A tryptophan, the only aromatic residue of the binding site, lies next to the N-terminal strand of the target, a conserved domain protein. That strand offers its backbone for pairing, while the neighbouring helices present both aliphatic and polar side chains. The starting design is a 94-residue minibinder.

Target sequence: MATVILSRGALSVVAKEYYQKLDKTQEHLFAYIYHLDKGDEEQARQAFNEFIENGDLATKTRQIFLQKYREWEQWQSTQRSKQL

Starting design: LSKSFYRQVRRAIRLIKMIAPIMQKENPGPNPVAEVKTPNGRIFKIEVYLDKNGNIVYKAYEVVDGKEILANTIISDDLKELFKLLIEKIEKEQ

All structures and effects on binding described here are computed, not measured.

The binder's first strand pairs with target Thr3, Ile5 and Ser7. Along its first helix, Phe5 and Gln8 meet the target's N-terminal residues, Leu15, Ile19, Ile22 and Met23 cover an aliphatic patch running from target Leu6 to Val13, and Glu26 forms a salt bridge with target Lys16. This design is the current lead until a variant outranks it.

The first variant, M23L+E26D, ranks lower. In the lead, binder Met23 rests on target Ala10 and Val13, and Glu26 reaches Lys16. Branched leucine may fit less well, or shorter aspartate may fall short of the lysine, but the variant has no reliable bound model to distinguish these possibilities.

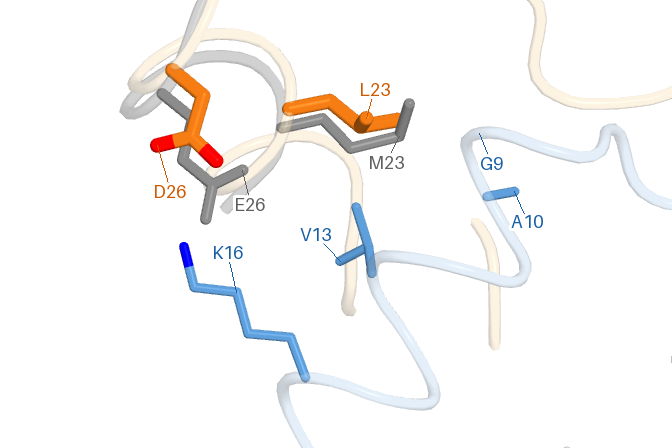
M23L+E26D near target Gly9, Ala10, Val13 and Lys16, with old side chains in gray, new ones in orange and target residues in blue. These views use one predicted model apiece and draw its polar contacts as dashes; a bond that most other predictions lack is treated as absent in the text.

R11Y is predicted to be neutral. Binder Arg11, on the first helix, lies against target Gln67. Tyrosine keeps that contact and adds Ile64, which binder Arg14 now also touches. Extra packing here apparently brings no net gain, and arginine stays.

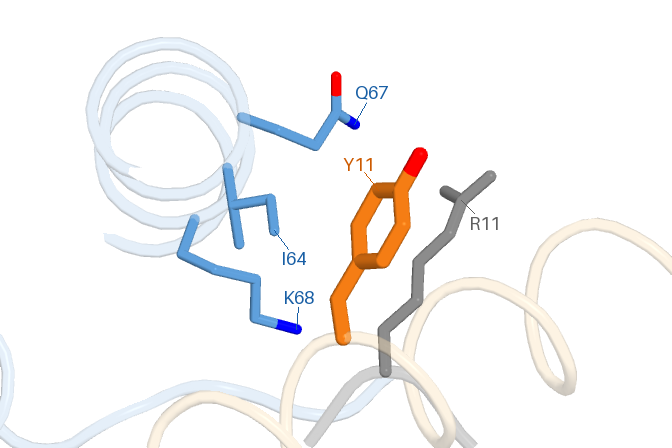
R11Y with target Ile64, Gln67 and Lys68.

With L1P+L15Y+E35L, predicted affinity falls sharply. Binder Leu1 only grazes target Ala2, and Glu35 pairs with Ile5 through its backbone, whereas Leu15 nestles among Leu6, Ile64 and Lys68. A larger, hydroxyl-bearing ring could be hard to accommodate there, although no dependable complex emerges and no change is isolated.

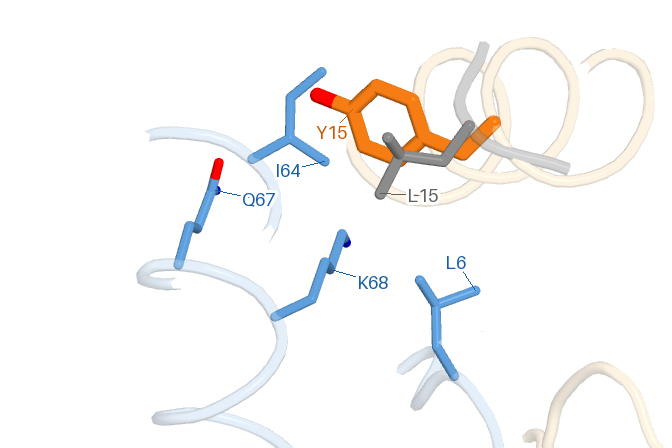
L15Y with target Leu6, Ile64, Gln67 and Lys68.

P39V is predicted to be deleterious. Binder Pro39, in the loop after the first strand, sits against target Ala2. Valine retains this contact and adds Met1, so lost packing is not the explanation. Proline's restriction of the backbone may help shape the loop.

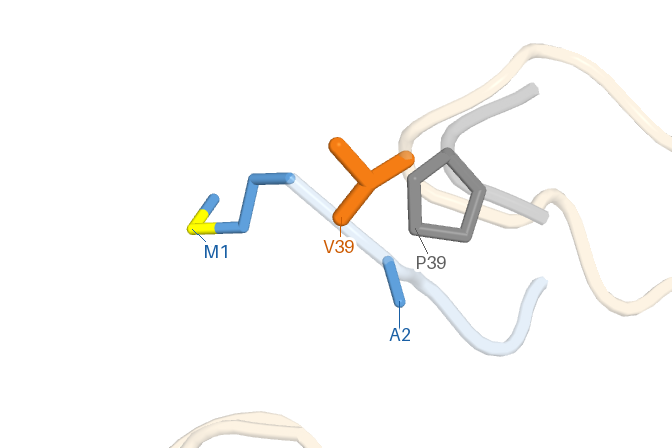
P39V beside target Met1 and Ala2.

Q8K+E35L+L79I ranks higher and becomes the current lead. Binder Lys8 hydrogen-bonds to target Thr3, where glutamine bonded to the Val4 backbone. Leu35 preserves the strand pairing and adds packing on target Ile5 and Trp75, nonpolar surfaces that plausibly suit leucine better than glutamate. Ile79, in the second helix, makes no persistent target contact. The set succeeds even though binder Ile16, Val36 and Lys37 lose packing.

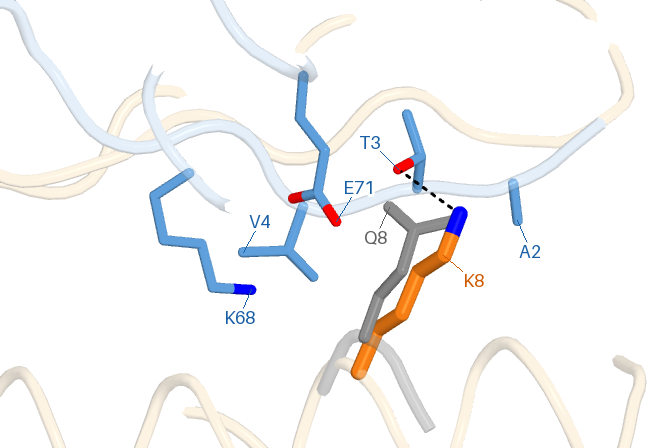
Q8K with target Ala2, Thr3, Val4, Lys68 and Glu71.

Predicted affinity rises with I19V+K37L+D77T, and all three changes are carried forward. Binder Leu37 keeps lysine's backbone bond to target Thr3 and also lies against Thr3, Ile5 and Trp75, while Leu35 cedes its packing on Ile5. The smaller Val19 holds target Ala10 and Val13 but releases Val14, and the loop residue Thr77 has no stable contact. An uncharged side chain near the tryptophan may help, though it is not tested alone.

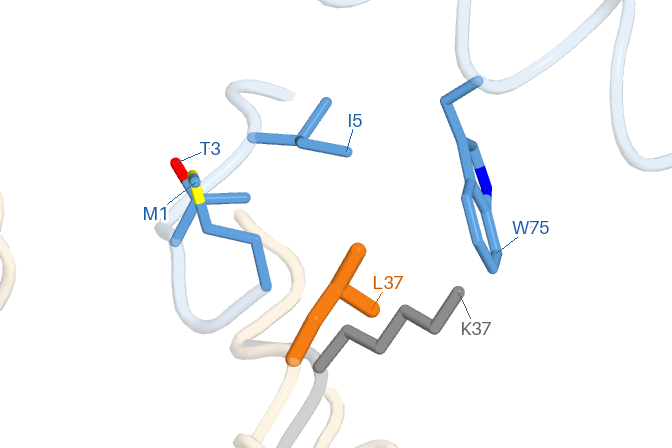
K37L with target Met1, Thr3, Ile5 and Trp75.

P39F ranks far lower. Proline's contact with target Ala2 gives way to a complex that cannot be modelled with confidence. As with valine, the binder loop loses its constraining ring, and the bulk of phenylalanine may compound the problem.

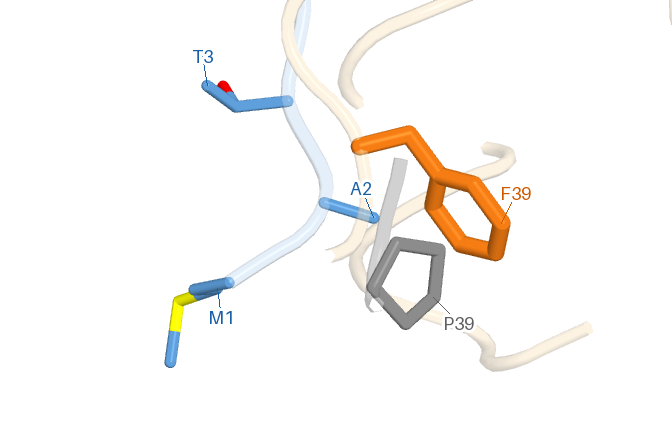
P39F laid onto the earlier design's pose, near target Met1, Ala2 and Thr3.

For M23E+E26Q+L37F, the predicted effect is strongly deleterious. No reliable binding mode is found, so the reasons are inferred from the lead. Binder Glu23 would bring a charge to the nonpolar surface of target Gly9 and Ala10, Gln26 cannot form a salt bridge with Lys16, and Phe37 might crowd Ile5 and Trp75.

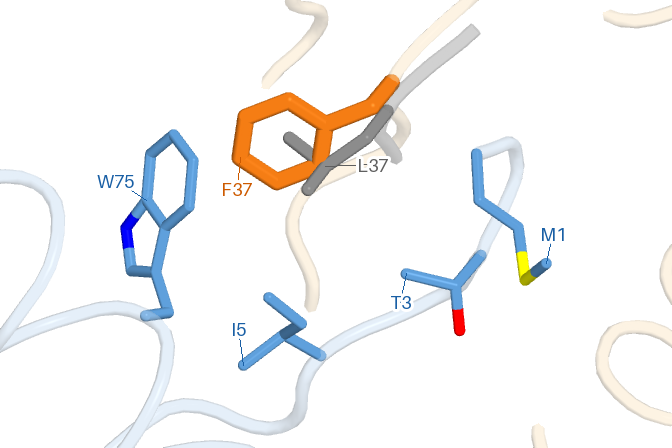
L37F superimposed on the earlier design's pose, with target Met1, Thr3, Ile5 and Trp75.

A steep fall in predicted affinity follows F5W+I16M+A34S. In the lead, binder Phe5 covers target Ala2 and Thr3, Ile16 brushes Leu6, and Ala34 lies lightly along the target strand. Tryptophan may be too large, or serine too polar, but the variant's placement is too uncertain to tell.

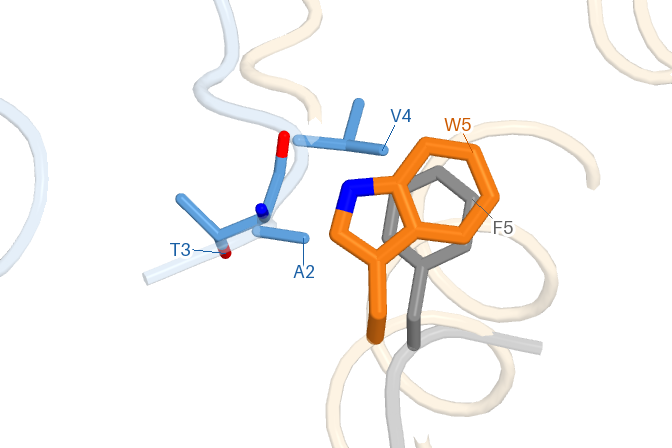
F5W placed on the earlier design's pose, with target Ala2, Thr3 and Val4.

R11Q is predicted to be beneficial and joins the lead. Binder Arg11 by now scarcely reaches target Gln67, whereas glutamine hydrogen-bonds to both Gln67 and Lys68. A neutral amide, able to donate and accept, seems well matched to this pair and avoids placing a positive charge beside the lysine. The gain comes despite binder Val33 losing a hydrogen bond to target Ser7.

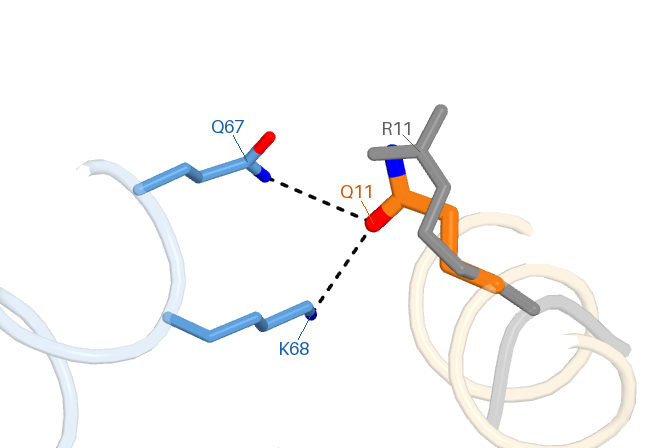
R11Q with target Gln67 and Lys68.

V9E+L37S ranks higher and is adopted. Binder Glu9, like the valine it replaces, only skims target Val4. Ser37 keeps the backbone bond to Thr3 and the contact with Trp75, but gives up leucine's packing on Thr3 and Ile5. Meanwhile, binder Phe5 and Lys8 settle onto target Val4, and Gln11 onto Lys68. The helix may be better seated, and position 37 evidently does not require a large hydrophobic side chain.

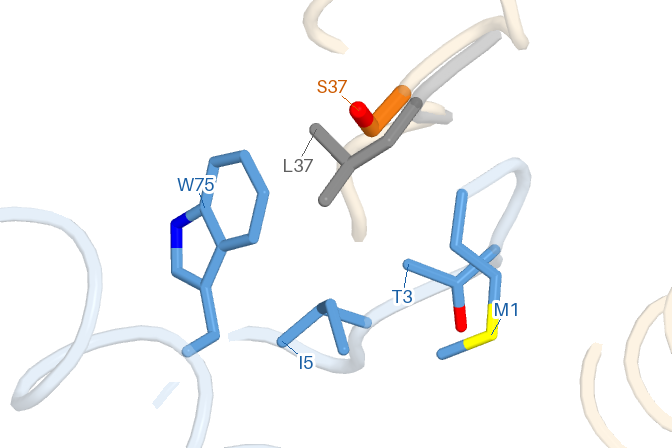
L37S with target Met1, Thr3, Ile5 and Trp75.

Predicted affinity drops steeply with R14E+L15F+E26A. Binder Phe15 retains leucine's contacts with target Leu6 and Ile64 and adds Val14, but Glu14 loses arginine's faint touch on Ile64, and Ala26 abolishes the salt bridge to Lys16. That lost charge pair is a plausible cause, as is strain from the larger ring at position 15.

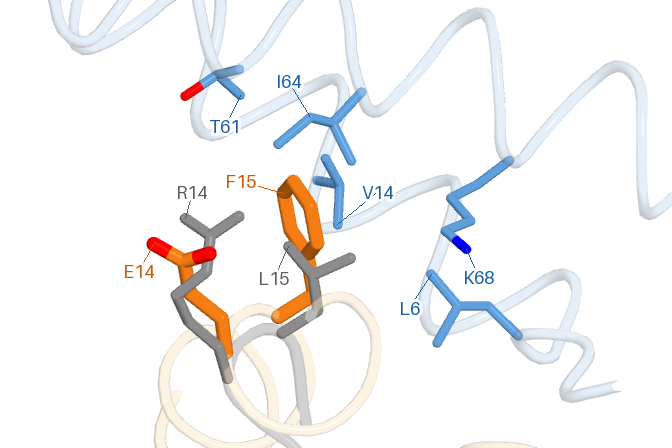
L15F and R14E with target Leu6, Val14, Thr61, Ile64 and Lys68.

The reversion Q11R is predicted to be strongly deleterious. Arginine still hydrogen-bonds to target Gln67 but loses both the bond to Lys68 and the packing against it. Binder Lys8 and Val36 also leave target Val4. This single change supports the inference that Lys68 is better served by a hydrogen-bond acceptor than by another cation.

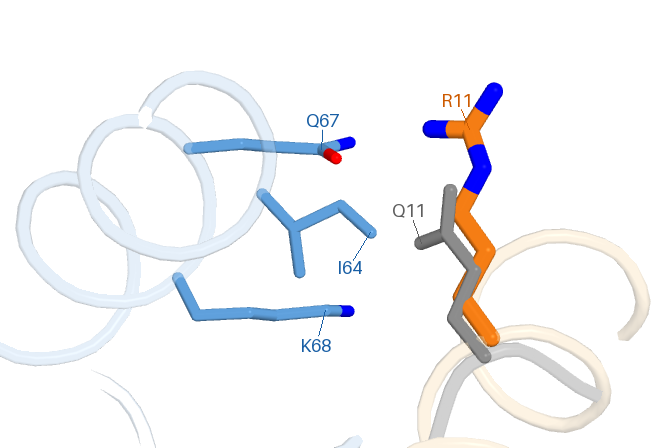
Q11R with target Ile64, Gln67 and Lys68.

E26Q+T38S+P39V ranks much lower. Binder Gln26 keeps only marginal contact with target Lys16 in place of the salt bridge. Ser38 is as peripheral as threonine was, and Val39 meets target Met1 instead of Ala2. Binder Phe5 loses Thr3 and Val4, and Lys8 its hydrogen bond, suggesting that both ends of the interface suffer.

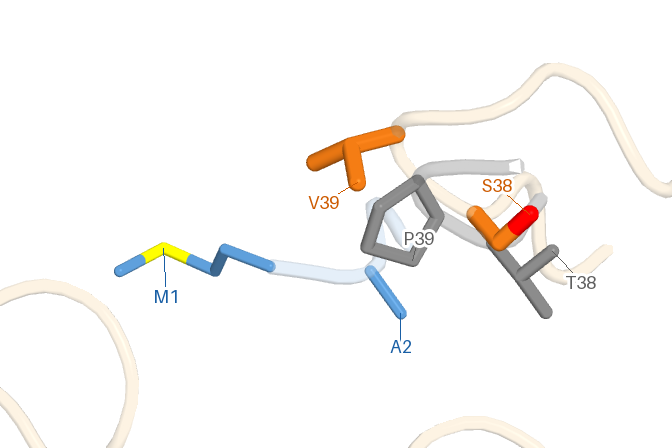
P39V and T38S beside target Met1 and Ala2.

With K8V+L35M+P39Y, predicted affinity is greatly reduced. Binder Val8 cannot reproduce lysine's hydrogen bond to target Thr3 and has no lasting contact. Met35 preserves strand pairing and still touches Trp75, but no longer packs against Ile5. Tyr39 trades target Ala2 for Met1, and binder Phe5 again slips off Thr3 and Val4. Any of the three changes could contribute.

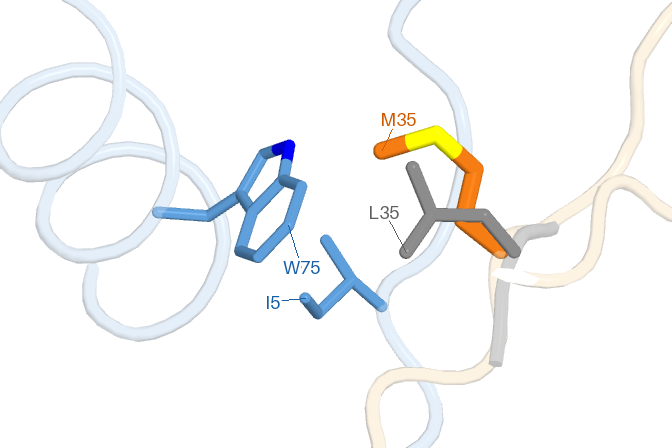
L35M with target Ile5 and Trp75.

P32W ranks lower. At this position on the binder's first strand, tryptophan keeps proline's backbone hydrogen bond to target Ser7 and adds packing against it. Further away, binder Lys8 and Val36 lose target Val4, while Ala12 gains it. The local contacts do not explain the decline, which may reflect a shift in how the binder sits.

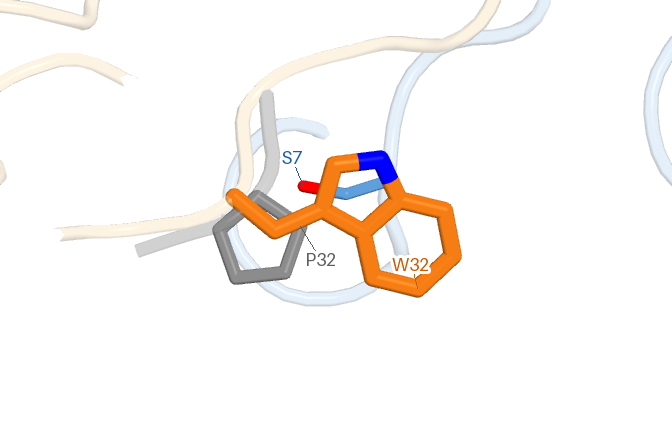
P32W beside target Ser7.

Q11S+T38W is predicted to be deleterious. Binder Ser11 appears too short to reach target Gln67 and Lys68, and glutamine's bonds to them disappear. Trp38 leans on target Ala2 more than threonine did, and binder Lys8 and Glu9 gain hydrogen bonds to the target backbone. These additions seemingly fail to offset the losses, which include packing on Thr3 and Val4.

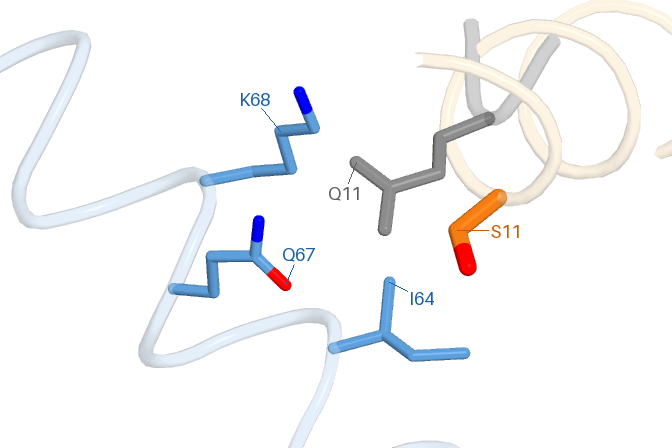
Q11S with target Ile64, Gln67 and Lys68.

The best design overall is therefore the lead established by V9E+L37S. It differs from the start by Q8K+V9E+R11Q+I19V+E35L+K37S+D77T+L79I, ranks far higher, and has a confidently predicted interface.

Final design: LSKSFYRKERQAIRLIKMVAPIMQKENPGPNPVALVSTPNGRIFKIEVYLDKNGNIVYKAYEVVDGKEILANTIISTDIKELFKLLIEKIEKEQ

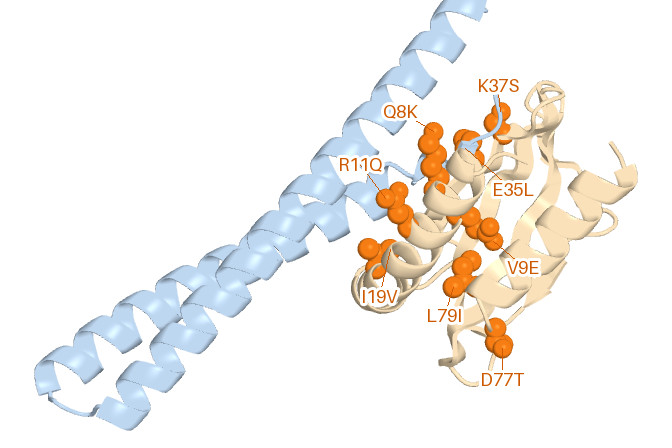
The final complex, with the target in pale blue, the binder in pale orange and side chains that differ from the start as orange spheres.

For this target, the predictions favor a binder strand whose backbone at positions 33, 35 and 37 pairs with target Ser7, Ile5 and Thr3. Leucine at binder position 35 covers target Ile5 and Trp75, while serine suffices at 37. On the binder helix, Phe5 and Lys8 hold target Thr3 and Val4, and aliphatic side chains at 15, 19, 22 and 23 cover the patch around target Leu6, Ala10 and Val13. Two polar pairings complete the interface: a neutral amide at binder position 11 for target Gln67 and Lys68, and glutamate at 26 for target Lys16.

Single changes give the firmest guidance, which is to prefer glutamine to arginine at binder position 11, keep proline at 39 and avoid tryptophan in place of Pro32. Combined changes argue more tentatively against replacing Glu26, putting a charge at 23, enlarging Phe5, or placing aromatic rings at 15 or 37. Added bulk often makes new contacts without improving predicted affinity, so the predictions favor side chains matched to this site in size and polarity.